The target was a helix-turn-helix transcriptional regulator from Eubacteriales.

Target sequence: MVCSLKQFGKRVRRRRTDLGIKQKELAAKINISNNHLSNIENGKAVPSFFTFLDICSALNVNPSYLIDGSIYSIESEIAEKLNKKSEEDKKKISKIIDAFPDK

Starting minibinder sequence: HLTPEEAAAGAEEDEKVMVEELKKSLTPEQVEILAAINRNFVEGLLLWDDAIDIKEERGLGSEENRKELEETLKKIEKVSAKFTKLLDELEAAS

Backbone model:
Amino acid sequence: MVCSLKQFGKRVRRRRTDLGIKQKELAAKINISNNHLSNIENGKAVPSFFTFLDICSALNVNPSYLIDGSIYSIESEIAEKLNKKSEEDKKKISKIIDAFPDK
Amino acid sequence: HLTPEEAAAGAEEDEKVMVEELKKSLTPEQVEILAAINRNFVEGLLLWDDAIDIKEERGLGSEENRKELEETLKKIEKVSAKFTKLLDELEAAS
């Protein structure tokens, strides 16, 4: 679980628009208010674990797509500079912590 | 604009609604574990949001910001470990 609320919200919005789904249609499908979904997509609200799972189901994505996207991007950039660490960084969420050395 | 408490408010309301539905089909132990998973998930997202804000928006030129980031990452480690433990507890209770 490694991403900002803004990064998470952007991935939700991007996947939703790629699927041609209107924001109101998604909010209705996952049974939350239009305002709550708008706040989630703009990084201004945190989804509950259950709403998060409903979003994944409605958008037909694995949880990792929405959460690990920024992690994968950071890992890929750092791995190129650090050679073979990219393979270790794909194992567990704890590998993302190593991408932020204690500087 | 929103405080961390305001950002989490929707997730807290969602938890209440979901807990009432879960009580209809699950044991009290399962409901308690799922509620804990939800709170752990929300806390984890907020901590990561803070860490990224410190790094990307506030910057690491300040020793204060570097210390705050280190403290936040330690909290994330604990929350991540607890998330795994809670998933194991849910499996055992199922």

All structures and binding outcomes described here were computed, not measured by experiment.

The first trial swapped two binder leucines, L22Y and L45Q. In helix 1, L22 had rested against target F50, while L45 in helix 2 had touched target M1, V46 and P47. The variant ranked far worse than the starting design, which remained the reference, and it could not be placed reliably on the target. A polar amide probably suited the nonpolar surroundings of position 45 poorly, though the tyrosine may have contributed.

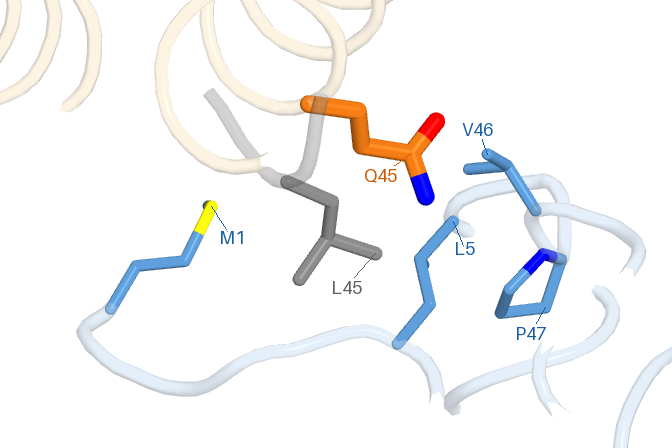
L45Q beside target M1, L5, V46 and P47, with the old side chain gray, the new one orange and target residues blue. These views use one predicted model apiece and draw its polar contacts as dashes; the text counts only contacts that most of the models share.

The second trial combined D14Y with R66Y. Binder D14 had hydrogen-bonded to target H36 and T51 and touched S48, whereas R66, in binder helix 3, had no lasting contact. This pair scored below the reference. Y14 still touched target S48 but made neither hydrogen bond, and the binder shifted, losing contacts that included the backbone bond from its A7 to target V46. The ring was probably a poor substitute for a compact carboxylate at this polar patch.

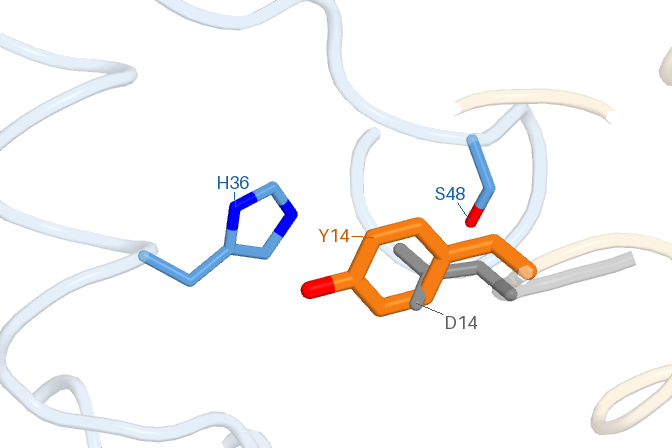
D14Y with target H36 and S48.

L45F and D49Y came next, replacing the leucine beside target V46 and P47 and an aspartate that had hydrogen-bonded to the backbone of target L5. The design scored far below the reference, with no dependable binding mode. Two rings a helical turn apart may have crowded the site, while also removing the aspartate's bond.

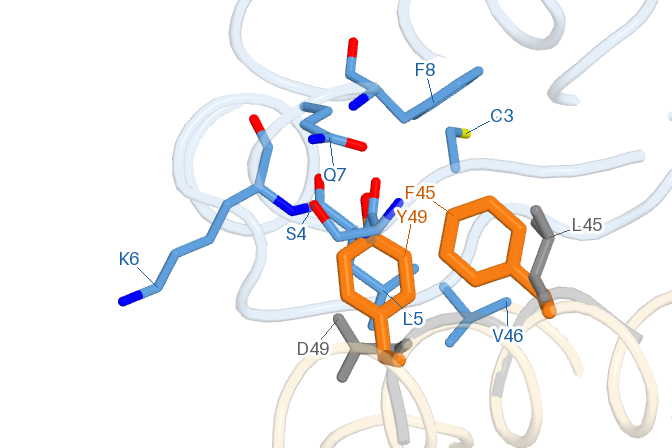
L45F and D49Y near target S4, L5, F8 and V46.

The fourth trial made the swaps A7W, L45Y and D49Y, altering the same two sites and the alanine whose backbone had bonded to target V46. It ranked far worse, and its placement was uncertain. Excess bulk was again a plausible cause, although no single ring could be blamed.

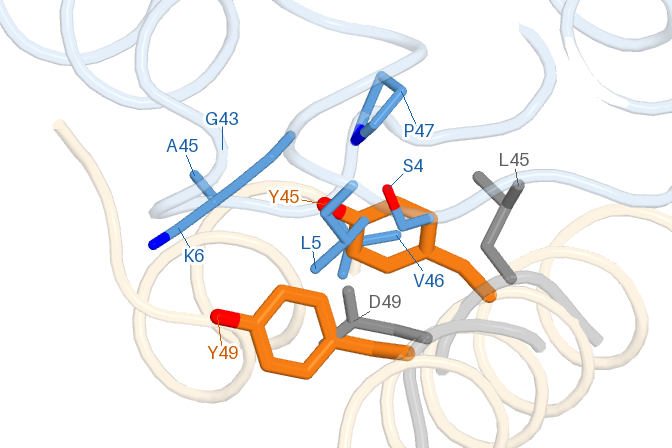
L45Y and D49Y among target L5, A45, V46 and P47.

D14H and D49L then replaced the binder aspartates that had bonded to target H36 and T51 and to the target L5 backbone, respectively. The result fell far below the reference and gave no trustworthy complex. Leucine's side chain cannot hydrogen-bond, and histidine differs from aspartate in shape and charge, so both polar anchors may have been disturbed at once.

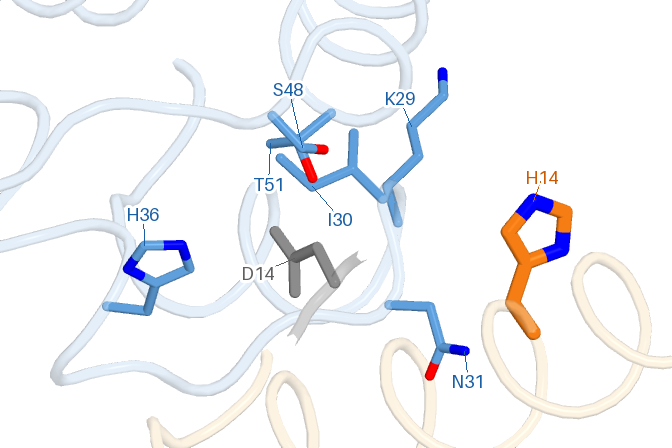
D14H with target H36, S48 and T51.

In the sixth trial, N38Q accompanied F41S. Binder N38 had bonded to the backbone of target F49 and touched F49 and F50, while binder F41 had lain against target M1, S48, F49 and F52. The variant ranked far worse, without a well-defined position on the target. Serine gave up a broad nonpolar surface, and glutamine's extra carbon may have carried the amide past its backbone partner.

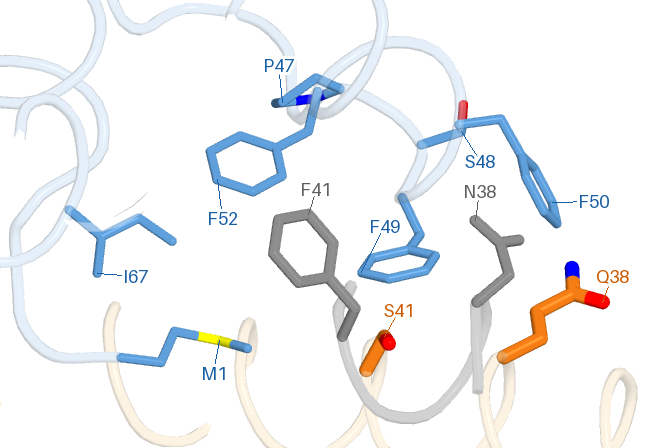
F41S and N38Q facing target S48, F49, F50 and F52.

N38I and V42M changed that same asparagine and a valine that had contacted target V46. This design scored far below the reference and yielded no reliable pose. Isoleucine's side chain could not have kept the hydrogen bond to target F49, a likely cost, though the effect of the longer methionine could not be separated from it.

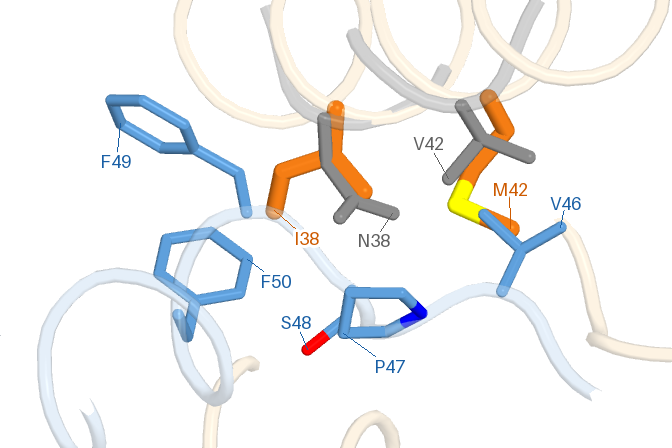
N38I and V42M beside target V46, F49 and F50.

The eighth trial, I37F with F41I, exchanged two binder residues that had both touched target F49. It ranked far worse, leaving the binding geometry unresolved. Because the composition was unchanged, the result suggested that the position of the ring mattered more than overall hydrophobicity.

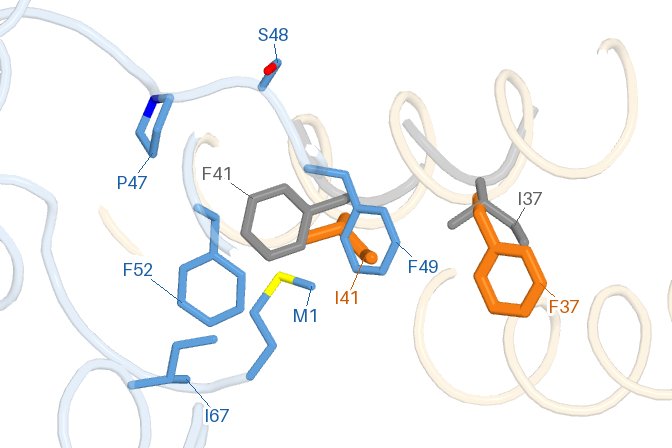
F41I and I37F near target S48, F49 and F52.

D14E and L45M were tried together, at the aspartate bonded to target H36 and T51 and the leucine touching target M1, V46 and P47. The variant ranked better and became the reference. In a shifted pose, E14 kept the aspartate's hydrogen bonds and added bonds to the side chain and backbone of target S48. M45 left target M1 but reached L5 and F8 while retaining V46 and P47. Each swap preserved the old chemistry with more reach and flexibility, so either or both could have helped.

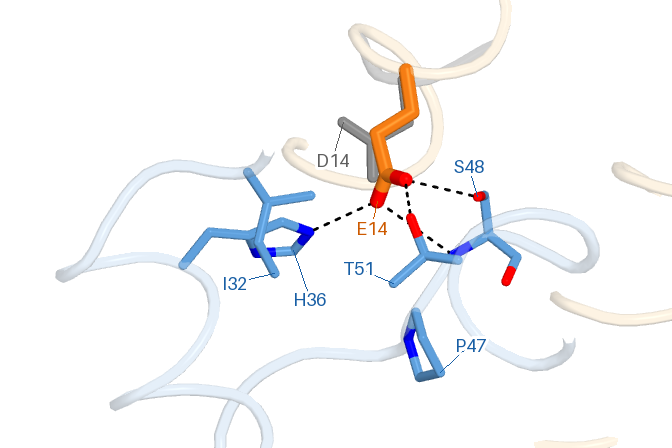
D14E with target H36, S48 and T51.

The tenth trial introduced A7E, N38M and F83N. Binder A7 and N38 had bonded to the target backbone at V46 and F49, respectively, and F83 in binder helix 3 had leaned on target F49. The design scored far below the new reference and could not be positioned with confidence. Removing both a hydrogen bond and an aromatic neighbour from target F49 offered one explanation.

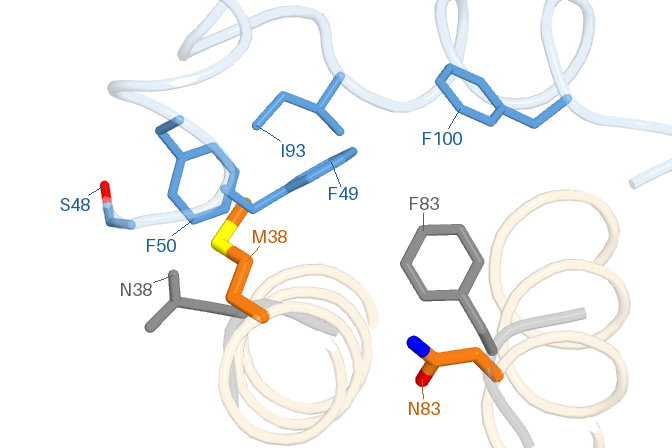
N38M and F83N around target S48, F49 and F50.

L34D and F41Y altered a leucine touching target F50 and the phenylalanine against target S48, F49 and F52. A far worse ranking followed, with no credible pose. Burying a charge or a hydroxyl without a polar partner is costly, and either swap might have paid that cost among the target's phenylalanines.

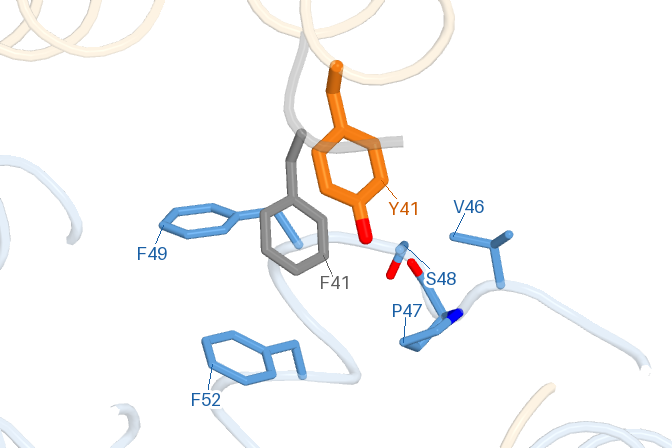
F41Y beside target S48, F49 and F52.

The twelfth trial paired E14Q with M45P. The glutamate had bonded to target H36, S48 and T51, and the methionine had touched target L5, F8, V46 and P47. This variant came out far below the reference, its placement in doubt. Proline probably disrupted helix 2, so the trial said little about glutamine alone.

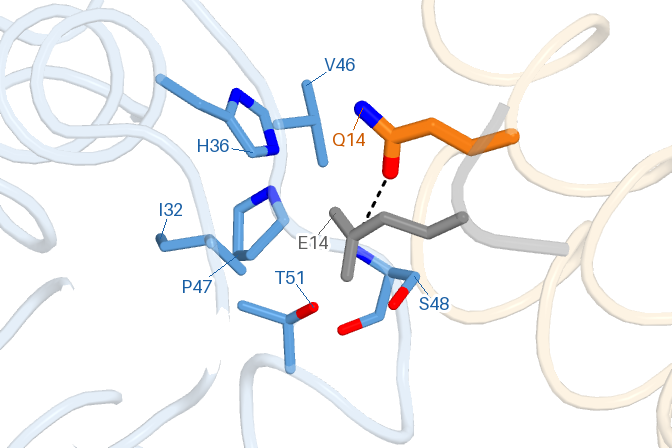
E14Q near target H36, S48 and T51.

E14R and I52H next reversed the charge of that glutamate and replaced an isoleucine that had contacted target C3 and S4. The pair scored above the reference, and both swaps were carried forward. R14 bonded only to target H36, while H52 touched target V2 and S4. As the pose moved, binder L2 reached target L5, and binder L22 and N38 regained target F50 and F49, respectively, but binder A7 lost its backbone bond. These mixed changes did not clearly explain the gain, though they suggested that position 14 need not be acidic.

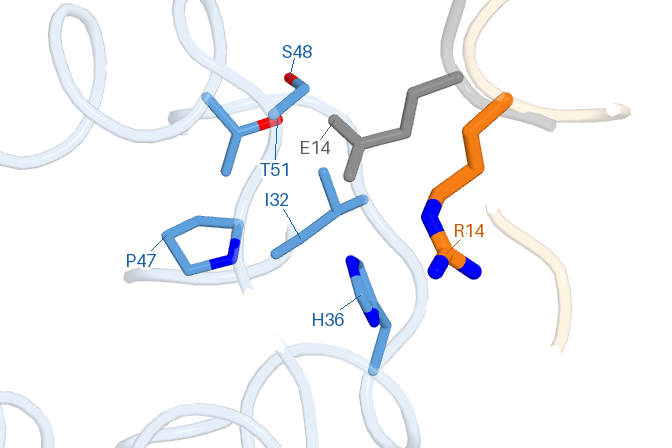
E14R with target I32, H36, S48 and T51.

The fourteenth trial tested L34I and E91Q. Binder L34 had touched target F50, and binder E91 had only grazed target I97. The variant ranked worse. I34 still met target F50 and Q91 had no persistent contact, but the pose shifted and binder L22 lost its hold on that phenylalanine. Isoleucine's branching near the backbone may have unsettled the packing there.

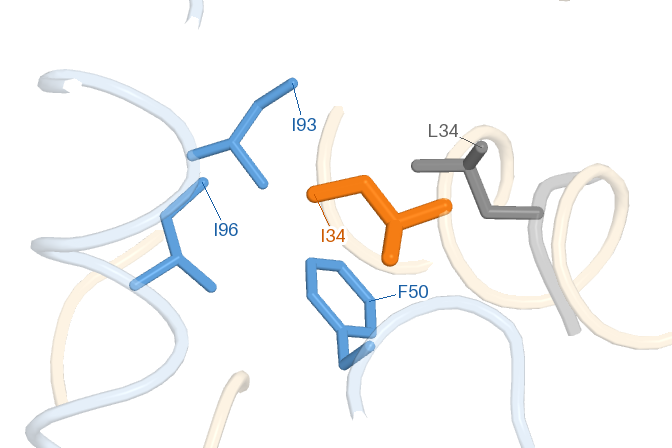
L34I near target F50, I93 and I96.

A7L, R14E and L22F were then made together. In the reference, binder A7 had no stable contact, R14 bonded to target H36, and binder L22 touched target F50. Ranking better, this design took over as the reference. The pose shifted, with L7 touching target L5 and K44 and recovering the backbone bond to V46. Binder E14 again bonded to target H36, S48 and T51, and binder F22 lay against target F50. Added nonpolar contact and the restored hydrogen bonds were both plausible contributors, but no swap was tested alone.

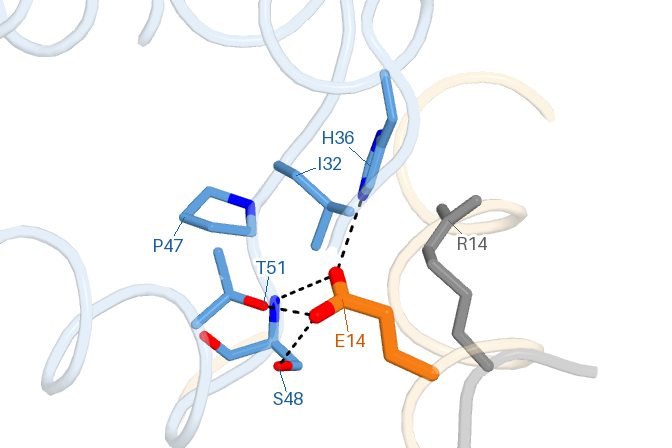
R14E facing target H36, S48 and T51.

The sixteenth trial joined L26A, at a binder loop residue without regular target contact, to W48R, at a tryptophan that had only brushed target C3. It ranked about level with the reference, which was kept. A26 touched target I93, and R48 bonded to the backbone of target I71 while touching I71 and Y72. In the shifted pose, binder F22 exchanged target F50 for I96. The new contacts may simply have offset what was lost.

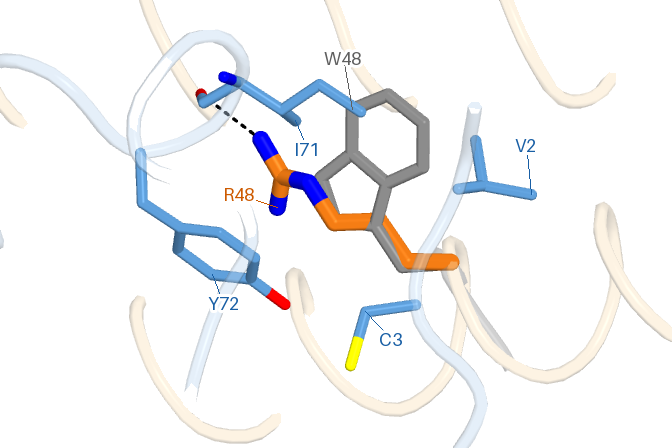
W48R among target V2, C3, I71 and Y72.

The seventeenth trial comprised E14M, S80D and E91R. Binder E14 had bonded to target H36, S48 and T51, whereas binder S80 had no consistent contact and E91 had scarcely reached target K85. The variant scored far below the reference. It adopted a different pose, with M14 against target F49 and neither of the other new residues steadily engaging the target. Methionine's inability to maintain the polar network was the likeliest cause, although the charge changes in helix 3 could also have mattered.

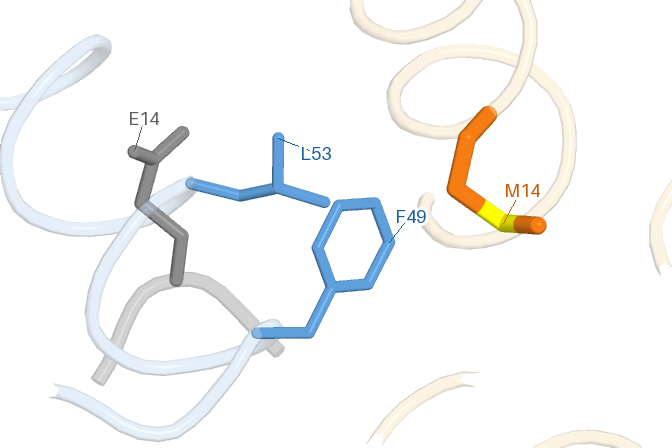
E14M with target F49 and L53.

The best design overall came from the fifteenth trial. It carried A7L, D14E, L22F, L45M and I52H, ranked far better than the starting design, and had a confidently predicted interface.

Final minibinder sequence: HLTPEELAAGAEEEEKVMVEEFKKSLTPEQVEILAAINRNFVEGMLLWDDAHDIKEERGLGSEENRKELEETLKKIEKVSAKFTKLLDELEAAS

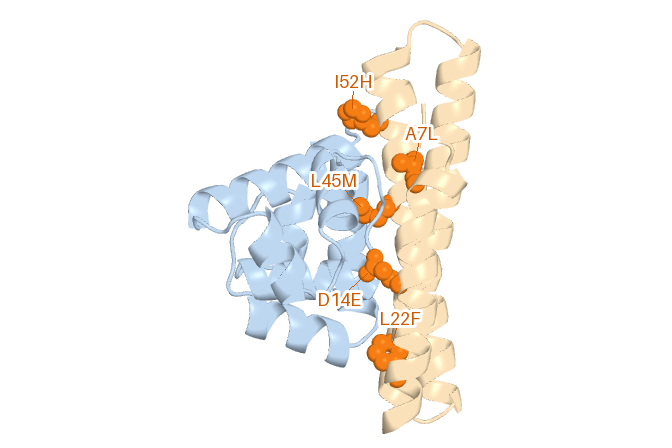
The final complex, with the target pale blue, the binder pale orange and side chains that differ from the start shown as orange spheres.

Taken together, the predictions favored a binder that covered two nonpolar regions of the target and was held in place by hydrogen bonds. Around target F49, F50 and F52, they favored aliphatic and aromatic side chains, supplied by binder M18, F22, L34, I37, F41 and F83. Near target L5, F8, V46 and P47, they favored a flexible methionine at binder position 45, supported by binder L7, V42 and L46. The preferred polar anchors were a glutamate at position 14 for target H36, S48 and T51, an asparagine at 38 for the target F49 backbone, and an aspartate at 49 for the target L5 backbone. Arginine at 14 also appeared in an improved design, alongside the histidine retained at 52.

Designs ranked worse when they replaced binder N38, F41 or D49, put aspartate or isoleucine at 34, placed an aromatic residue, glutamine or proline at 45, or carried tyrosine, histidine, glutamine or methionine at 14. Because every trial combined swaps, these cautions applied more firmly to the combinations than to any one residue. The broader predicted preference was for modestly greater reach with the chemistry of each contact preserved.